# Fitting a nanobody to an ABM domain protein

The chosen site on this ABM domain-containing protein from Pseudomonadota posed a mixed chemical problem. Its helices, strands and loops placed oily side chains among acids and exposed backbone groups, so a binder had to cover nonpolar surface without stranding polar atoms. The binder was a nanobody (VHH) of 126 residues. Every structure was a computer model, and calculation rather than experiment decided whether a change strengthened, weakened or maintained binding.

Target sequence: MIKTVEAFTYKLAVGTVPSAFVAANGKVNEWLKKQPGFLKRELSQLEDDSWLDIAHWKSAAEAKQAGEKFMTELSDCECMSMIDPDSNKMSHGELHLAI

Starting nanobody: EVQLQASGGGLVQAGGSLRLSCAASGRTDGLAVMAWFRQAPGKEREFVTAISWSSGSTSYTDSVKGRFTISRDNAKNTVYLEMNSLKPEDTAVYYCATIRLDEIRGIFLFMSYSYWGQGTQVTVSS

Predicted complex (target, then binder):
Amino acid sequence: MIKTVEAFTYKLAVGTVPSAFVAANGKVNEWLKKQPGFLKRELSQLEDDSWLDIAHWKSAAEAKQAGEKFMTELSDCECMSMIDPDSNKMSHGELHLAI
Amino acid sequence: EVQLQASGGGLVQAGGSLRLSCAASGRTDGLAVMAWFRQAPGKEREFVTAISWSSGSTSYTDSVKGRFTISRDNAKNTVYLEMNSLKPEDTAVYYCATIRLDEIRGIFLFMSYSYWGQGTQVTVSS
């Protein structure tokens, strides 16, 4: 199966401390680890202070199923209030090369 | 194409209550979640609460837990936000937003919602 990536770019809400944002992702990280097909998540701060958030999945179908399940299971997540919702951009793609 | 109409805002004194409504029309079959955001003067828009259309599960930002309650009426394609123990810092324009299930392609924790209402003003005086 062709592996799938989800890529998000966003800015944090004004006044958010980067280390506090990273710490606030604990619940979502534990939830992700339980999802079929989840491989890894990489969270990076870029030089312009935006964030690059990449999740890797075994397949596009598994990523889609996880997204639908997340919307059904909703739970509180502190990190949602730390992101500027007007700055979010999302892309999906096929992984063609990893070393 | 989903249209959202938010209503129910107004002026209340601190400690008071308001009930907001958000009615969806258009392609309302297959909605995934309805959320409320708010934007205070001079501040960025921020997440307040969300409810899943299918399960009724809810999520709240910390500052409103115990004071605000989101609920849904799937027959009317409407969600409600009951706001109690209002504080001056709750003053904002409140926006509802939604996304359809068929637009979900992966994890949606931070994804922008596809459809937004015009907003309704809530003002809490001291």
């Amino acid at each position: 199966m062709i592996k799938t990536v989800e890529a998000f770019t966003y800015k944090l809400a004004v006044g958010t401390v980067p280390s506090a944002f990273v710490a606030a992702n604990g619940k979502v990280n534990e939830w992700l680890k339980k999802q079929p097909g989840f491989l890894k998540r990489e969270l990076s701060q870029l030089e312009d202070d935006s964030w690059l958030d990449i999740a890797h999945w075994k397949s596009a179908a598994e990523a889609k199923q996880a997204g639908e399940k997340f919307m059904t299971e909703l739970s509180d997540c502190e990190c949602m209030s730390m992101i500027d919702p007007d700055s979010n951009k999302m892309s999906h793609g096929e992984l063609h090369l990893a070393i | 194409e989903v249209q959202l109409q938010a209503s129910g805002g107004g002026l209340v004194q601190a400690g008071g209550s308001l009930r907001l409504s958000c009615a969806a029309s258009g392609r309302t079959d297959g909605l995934a979640v309805m959320a409320w955001f708010r934007q205070a003067p001079g501040k960025e828009r921020e997440f307040v609460t969300a409810i899943s259309w299918s399960s009724g599960s809810t999520s709240y930002t910390d500052s409103v837990k115990g004071r605000f309650t989101i609920s849904r009426d799937n027959a009317k394609n409407t969600v409600y936000l009951e706001m109690n123990s209002l504080k001056p810092e709750d003053t904002a324009v409140y926006y509802c937003a939604t996304i359809r299930l068929d637009e979900i392609r992966g994890i949606f924790l931070f994804m922008s919602y596809s459809y937004w209402g015009q907003g309704t003003q809530v003002t809490v005086s001291s």

Residues were numbered sequentially along each chain, not by an antibody scheme. Each variant was built from and compared with the baseline, the best design up to that point, which at first was the starting nanobody. All mutations were in the binder.

## 1. Ser54Tyr/Gly106Lys

Ser54Tyr/Gly106Lys was expected to be a much weaker binder. In the baseline, Ser54 in CDR2 grazed target Thr72, while Gly106 in CDR3 lay close to target Glu6, Ala63, Lys64, Gly67 and His92. The variant could not be placed reliably on the target. Both mutations added bulk, and either could have been responsible.

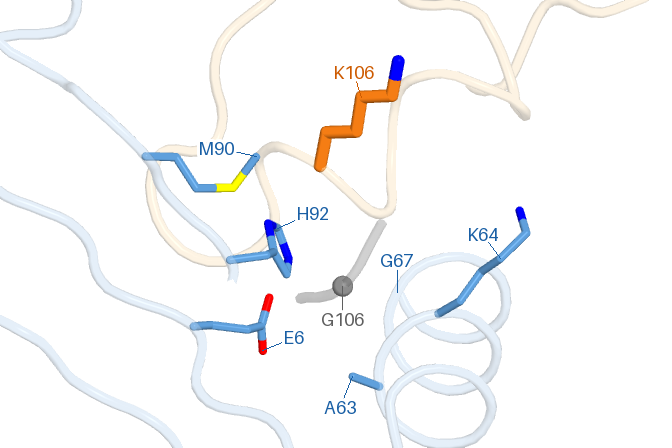
Gly106Lys laid onto the baseline pose near target Glu6, Ala63, Lys64, Gly67 and His92, with the old side chain gray, the new one orange and target residues blue. Throughout, dashed lines are the polar contacts of just the one model drawn; only those that persist from model to model count as bonds in the text.

## 2. Gly106Gln/Phe108Leu

Predicted affinity was far lower for Gly106Gln/Phe108Leu. Glutamine added a polar side chain where there had been none, and leucine replaced a CDR3 ring that only brushed target Phe70. With no dependable model of the complex, their effects could not be separated.

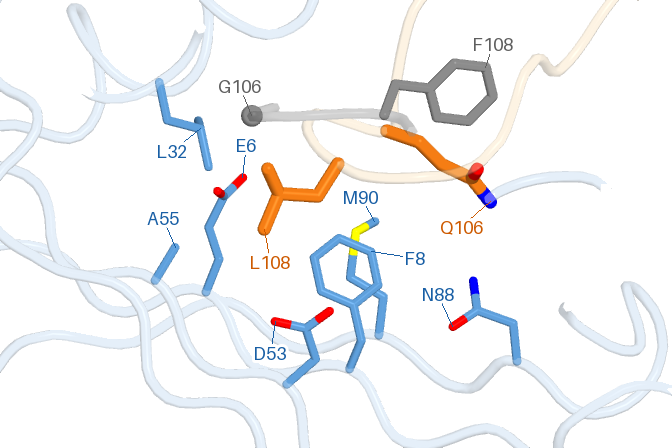
Gly106Gln/Phe108Leu with target Glu6, Phe8, Leu32, Asp53, Ala55 and Met90.

## 3. Leu101Ser/Arg105Tyr

Leu101Ser/Arg105Tyr lowered predicted affinity. In CDR3, Leu101 had packed against target Glu68, whereas Ser101 hydrogen-bonded through its backbone to target Lys64. Arg105 had rested on target His92 and made a backbone hydrogen bond to it; Tyr105 lay against target Met90 and His92 without that bond.

The nanobody also shifted. Its Phe47 gained contact with target Ser75 and its Ser59 with target Thr72, but framework Phe37 left target Pro85, and framework Glu44 lost its packing and hydrogen bond with target Val14. The new contacts apparently did not repay the losses.

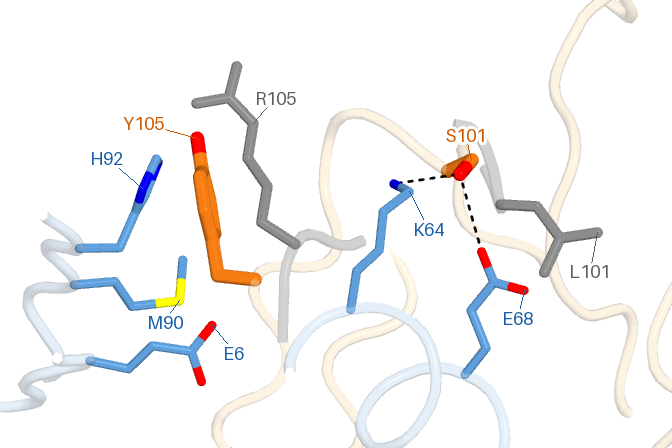
Leu101Ser/Arg105Tyr with target Lys64, Glu68, Met90 and His92.

## 4. Ser57Leu/Phe108Leu

With Ser57Leu/Phe108Leu, the nanobody was expected to bind much more weakly. Ser57 in CDR2 had hydrogen-bonded to the backbone of target Thr72, which a leucine side chain cannot do. The ring at binder position 108 was also gone, and no trustworthy pose emerged to show which loss mattered.

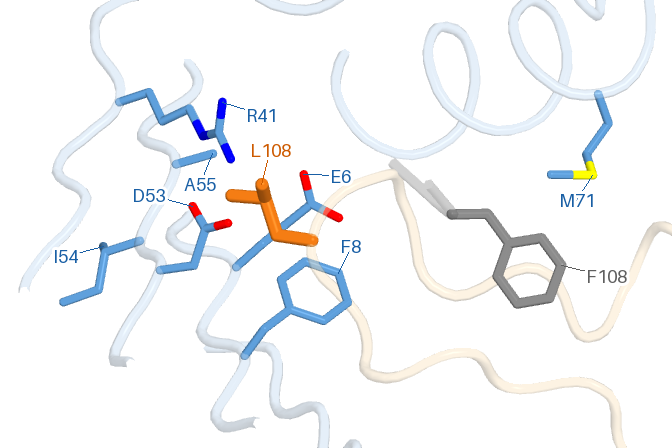
Phe108Leu laid onto the baseline pose near target Glu6, Phe8, Arg41, Asp53 and Ala55.

## 5. Arg105Leu/Phe108Val

Arg105Leu/Phe108Val was expected to be a weaker binder. It removed both the positively charged side chain resting on target His92 and the ring near target Phe70. Smaller aliphatic groups may have covered the surface less well, but the variant's placement was too uncertain to tell.

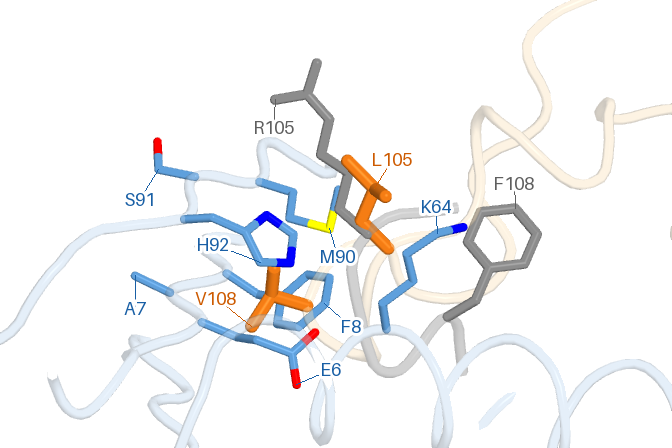
Arg105Leu/Phe108Val laid onto the baseline pose near target Glu6, Phe8, Met90 and His92.

## 6. Ser54Arg

Ser54Arg alone gave a much lower predicted affinity, and no reliable pose. Since tyrosine here had also accompanied a large loss, the position may have favored a small residue. Serine's slight contact with target Thr72 did not explain so large an effect.

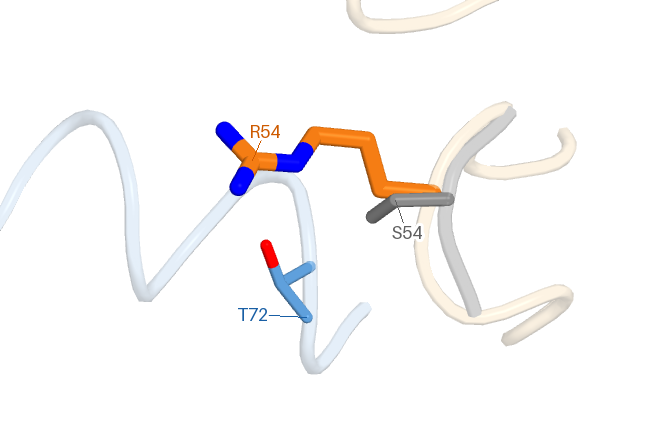
Ser54Arg laid onto the baseline pose beside target Thr72.

## 7. Gly106Phe

Gly106Phe was expected to make a far weaker binder. The glycine had fitted between the target's helix at Ala63 to Gly67 and its strand residues Glu6 and His92; with phenylalanine, the complex could not be modelled with confidence. This mutation stood alone and, together with the lysine and glutamine variants, suggested either too little room for a side chain or a loop shape that needed glycine.

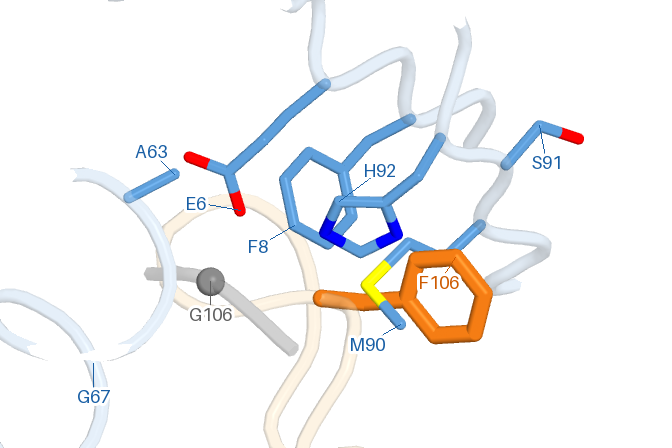
Gly106Phe laid onto the baseline pose near target Glu6, Phe8, Ala63, Gly67 and His92.

## 8. Ser52Leu

For Ser52Leu, predicted affinity fell steeply. Ser52 in CDR2 had hydrogen-bonded to the backbone of target Met71 and packed against target Thr72. The variant found no convincing pose, plausibly because leucine was larger and lacked the hydroxyl that satisfied the target's backbone.

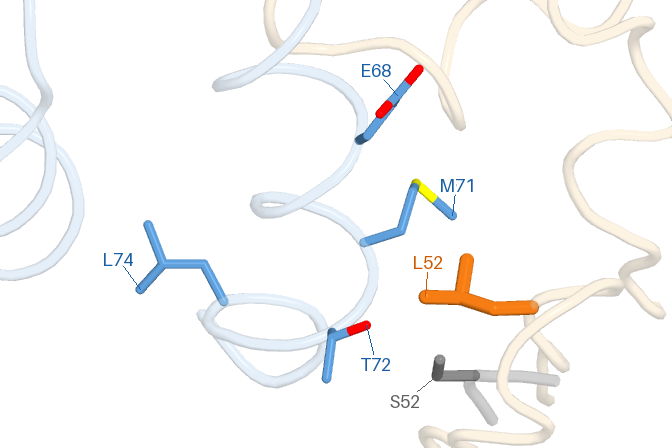
Ser52Leu with target Glu68, Met71, Thr72 and Leu74.

## 9. Gly106His/Phe110Tyr

Gly106His/Phe110Tyr was expected to be a much weaker binder. Phe110 in CDR3 had nestled against target Cys79, Met80 and Ile83, with a backbone hydrogen bond to target Asn88. A hydroxyl might have suited that oily patch poorly, but the pose was unresolved, and losing Gly106 could have been enough by itself.

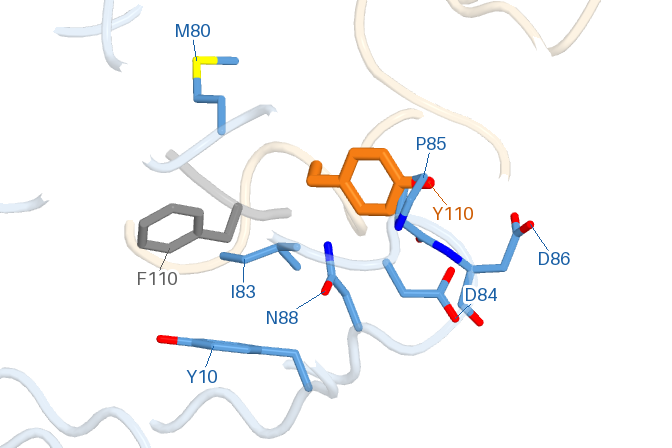
Phe110Tyr laid onto the baseline pose near target Tyr10, Met80, Ile83 and Asn88.

## 10. Gly106His/Met111Arg

Gly106His/Met111Arg brought a large drop in predicted affinity. Met111 in CDR3 had lightly touched target Phe8 and Asn88, and no credible pose showed where arginine would go. Because Gly106 was replaced too, the result said little about charge at binder position 111.

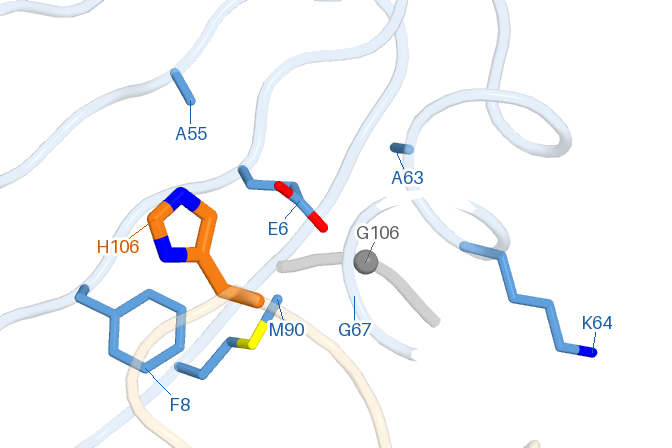
Gly106His with target Glu6, Phe8, Ala55, Ala63, Lys64 and Gly67.

## 11. Arg105Glu

Predicted affinity was much lower with Arg105Glu. The mutation reversed the charge beside target His92 and left the binding geometry uncertain. Repulsion from the acid-rich site was a possible cause, consistent with the milder losses of the paired variants carrying neutral tyrosine or leucine here. Arg105 had made no salt bridge, however, so the contacts did not establish this.

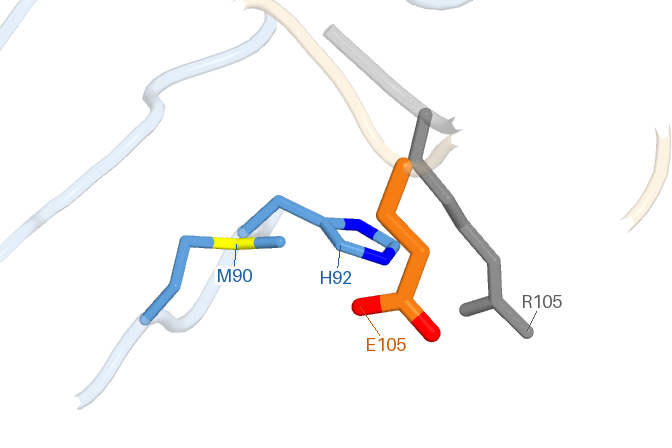
Arg105Glu with target Met90 and His92.

## 12. Ser52Asp/Phe110Asn

The Ser52Asp/Phe110Asn variant was expected to bind far more weakly. Aspartate could not donate serine's hydrogen bond to the backbone of target Met71, and asparagine put a small polar group in place of the ring against target Cys79, Met80 and Ile83. Either could have accounted for the lack of a reliable pose.

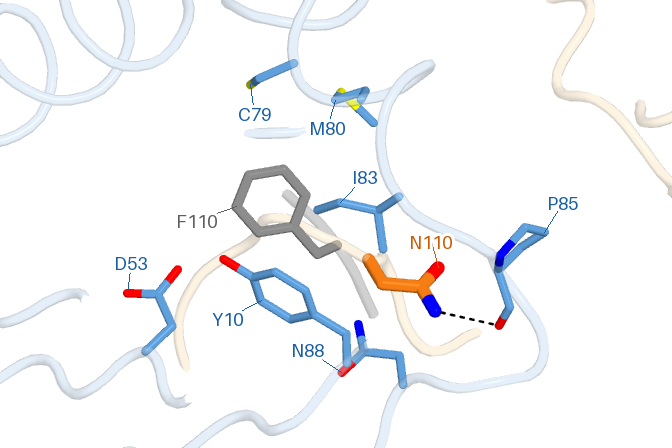
Phe110Asn with target Tyr10, Cys79, Met80, Ile83 and Asn88.

## 13. Leu101Phe

Leu101Phe sharply reduced predicted affinity. Leucine had packed against target Glu68, whereas the phenylalanine variant could not be positioned with confidence. Serine here had also accompanied a loss, so leucine's size and shape may have mattered, though its modest contact offered little explanation.

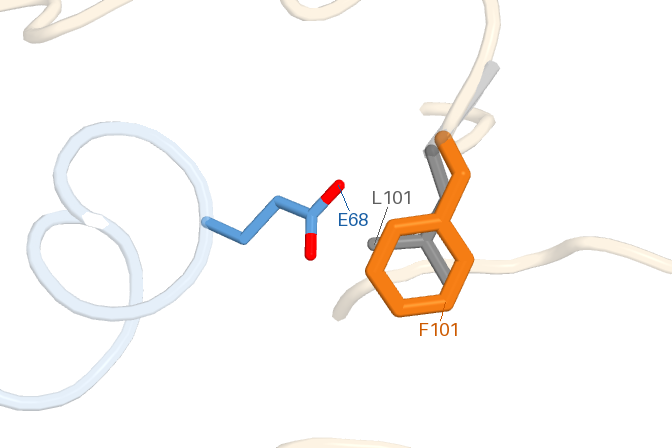
Leu101Phe beside target Glu68.

## 14. Ile107Tyr/Leu109Met

Ile107Tyr/Leu109Met was expected to be a stronger binder and became the baseline. Ile107 in CDR3 had occupied a hydrophobic pocket formed by target Trp31, Leu32, Trp57 and Ala66, with a backbone hydrogen bond to target Glu6. Tyr107 kept that bond and the packing on Trp31 and Leu32, gave up Trp57 and Ala66, and added a hydrogen bond to target Arg41.

Meanwhile, binder residue 109 moved from target Val28 and Phe70 to target Met90. The new polar contact or methionine's flexible packing could have helped, but neither mutation was tested alone.

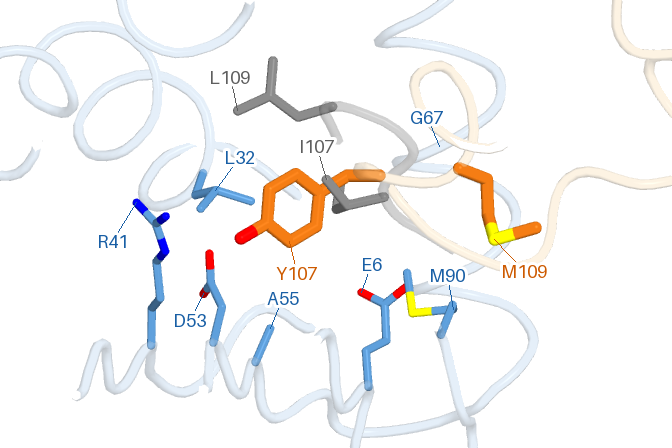
Ile107Tyr/Leu109Met with target Glu6, Leu32, Arg41 and Met90.

## 15. Ser59Gly/Ile99Met

Against the new baseline, predicted affinity was far lower for Ser59Gly/Ile99Met. Ser59 in CDR2 had skimmed target Ser75, Asp76, Cys77 and Met80, and Ile99 in CDR3 had just reached target Met71. The variant had no dependable pose. Both replacements were more flexible and may have loosened the loops, but such light contacts did not settle the cause.

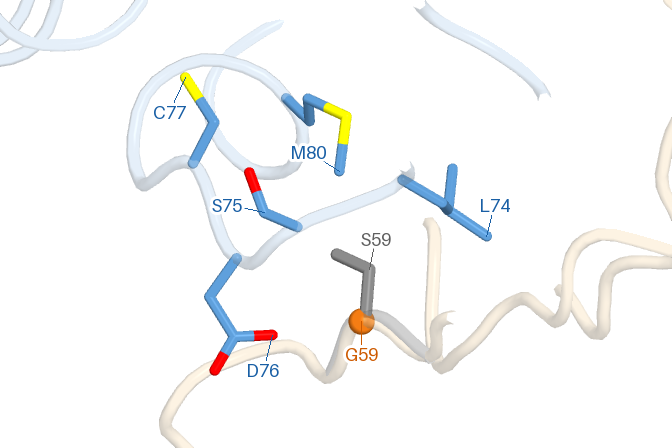
Ser59Gly laid onto the baseline pose near target Leu74, Ser75, Asp76, Cys77 and Met80.

## 16. Tyr107Val

Tyr107Val raised predicted affinity and was carried forward with Met109. Valine lost the hydrogen bond to target Arg41 but kept the backbone bond to target Glu6 and the packing on target Trp31 and Leu32. It also regained target Trp57 and Ala66 and reached target Phe70. Elsewhere, binder Phe108 settled against target Glu6 and Ala55, and framework Arg45 against target Pro85.

The pocket had accommodated isoleucine and tyrosine, but compact valine seemed to let the loop seat better, outweighing tyrosine's hydrogen bond.

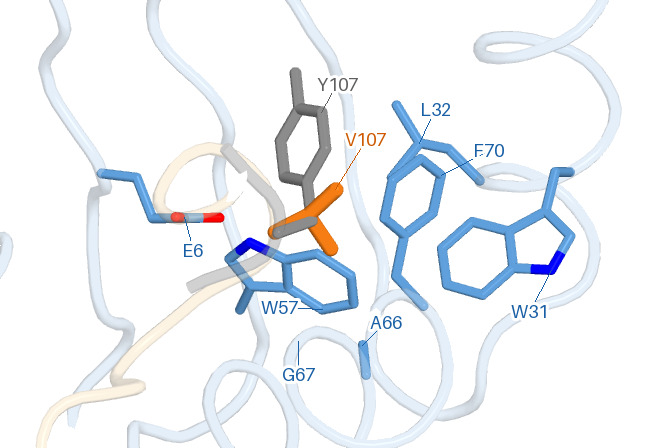
Tyr107Val with target Glu6, Trp31, Leu32, Trp57, Ala66 and Phe70.

## 17. Ile104Leu

Ile104Leu was expected to be a much weaker binder than the Val107 baseline. Ile104 in CDR3 had lain along the target helix at Gly67, Glu68 and Met71, and its isomer yielded no reliable pose. With size and hydrophobicity nearly unchanged, the position of the branch probably mattered, either for packing or for loop shape.

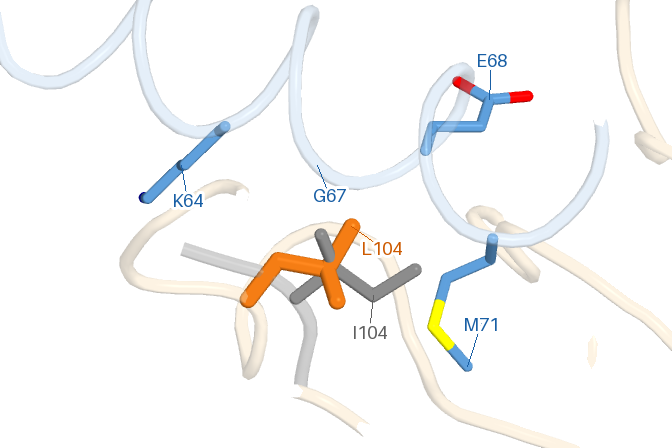
Ile104Leu with target Lys64, Gly67, Glu68 and Met71.

## The resulting design

The best design was variant 16, which differed from the start by Ile107Val/Leu109Met. Its predicted affinity was far higher than the starting nanobody's, although its interface was modelled with only moderate confidence.

Final nanobody: EVQLQASGGGLVQAGGSLRLSCAASGRTDGLAVMAWFRQAPGKEREFVTAISWSSGSTSYTDSVKGRFTISRDNAKNTVYLEMNSLKPEDTAVYYCATIRLDEIRGVFMFMSYSYWGQGTQVTVSS

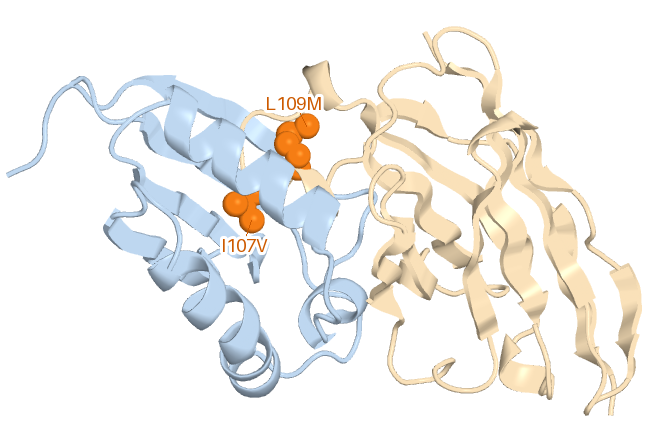
The final complex, with the target pale blue, the binder pale orange and the side chains that differ from the start as orange spheres.

## What the predictions favored

The predictions favored a largely hydrophobic CDR3 with exact shapes: Ile104 along the target helix, no side chain at Gly106, and compact Val107 in the target's Trp31, Leu32 and Trp57 pocket. Binder Phe108 covered the target's strands, Met109 met target Met90, Phe110 lay against target Phe70, Met71 and Met80, and Met111 against target Phe8, Met80 and Ile83, although positions 108 to 111 were never varied singly. Backbone hydrogen bonds tied this loop to target Glu6 and Asn88.

In CDR2, the models favored small hydroxyl side chains, with Ser52, Ser55 and Ser59 bonding to the target backbone at Met71, Thr72 and Ser75. The framework, left unmutated, supplied Phe37 and Phe47 against target Pro85 and Met80, and salt bridges from Arg45 and Lys65 to target Asp86 and Asp76.

The changes to avoid in the binder, on these predictions, were a side chain at 106, bulk at 52 or 54, a ring at 101, an acid at 105, and even a shifted branch at 104.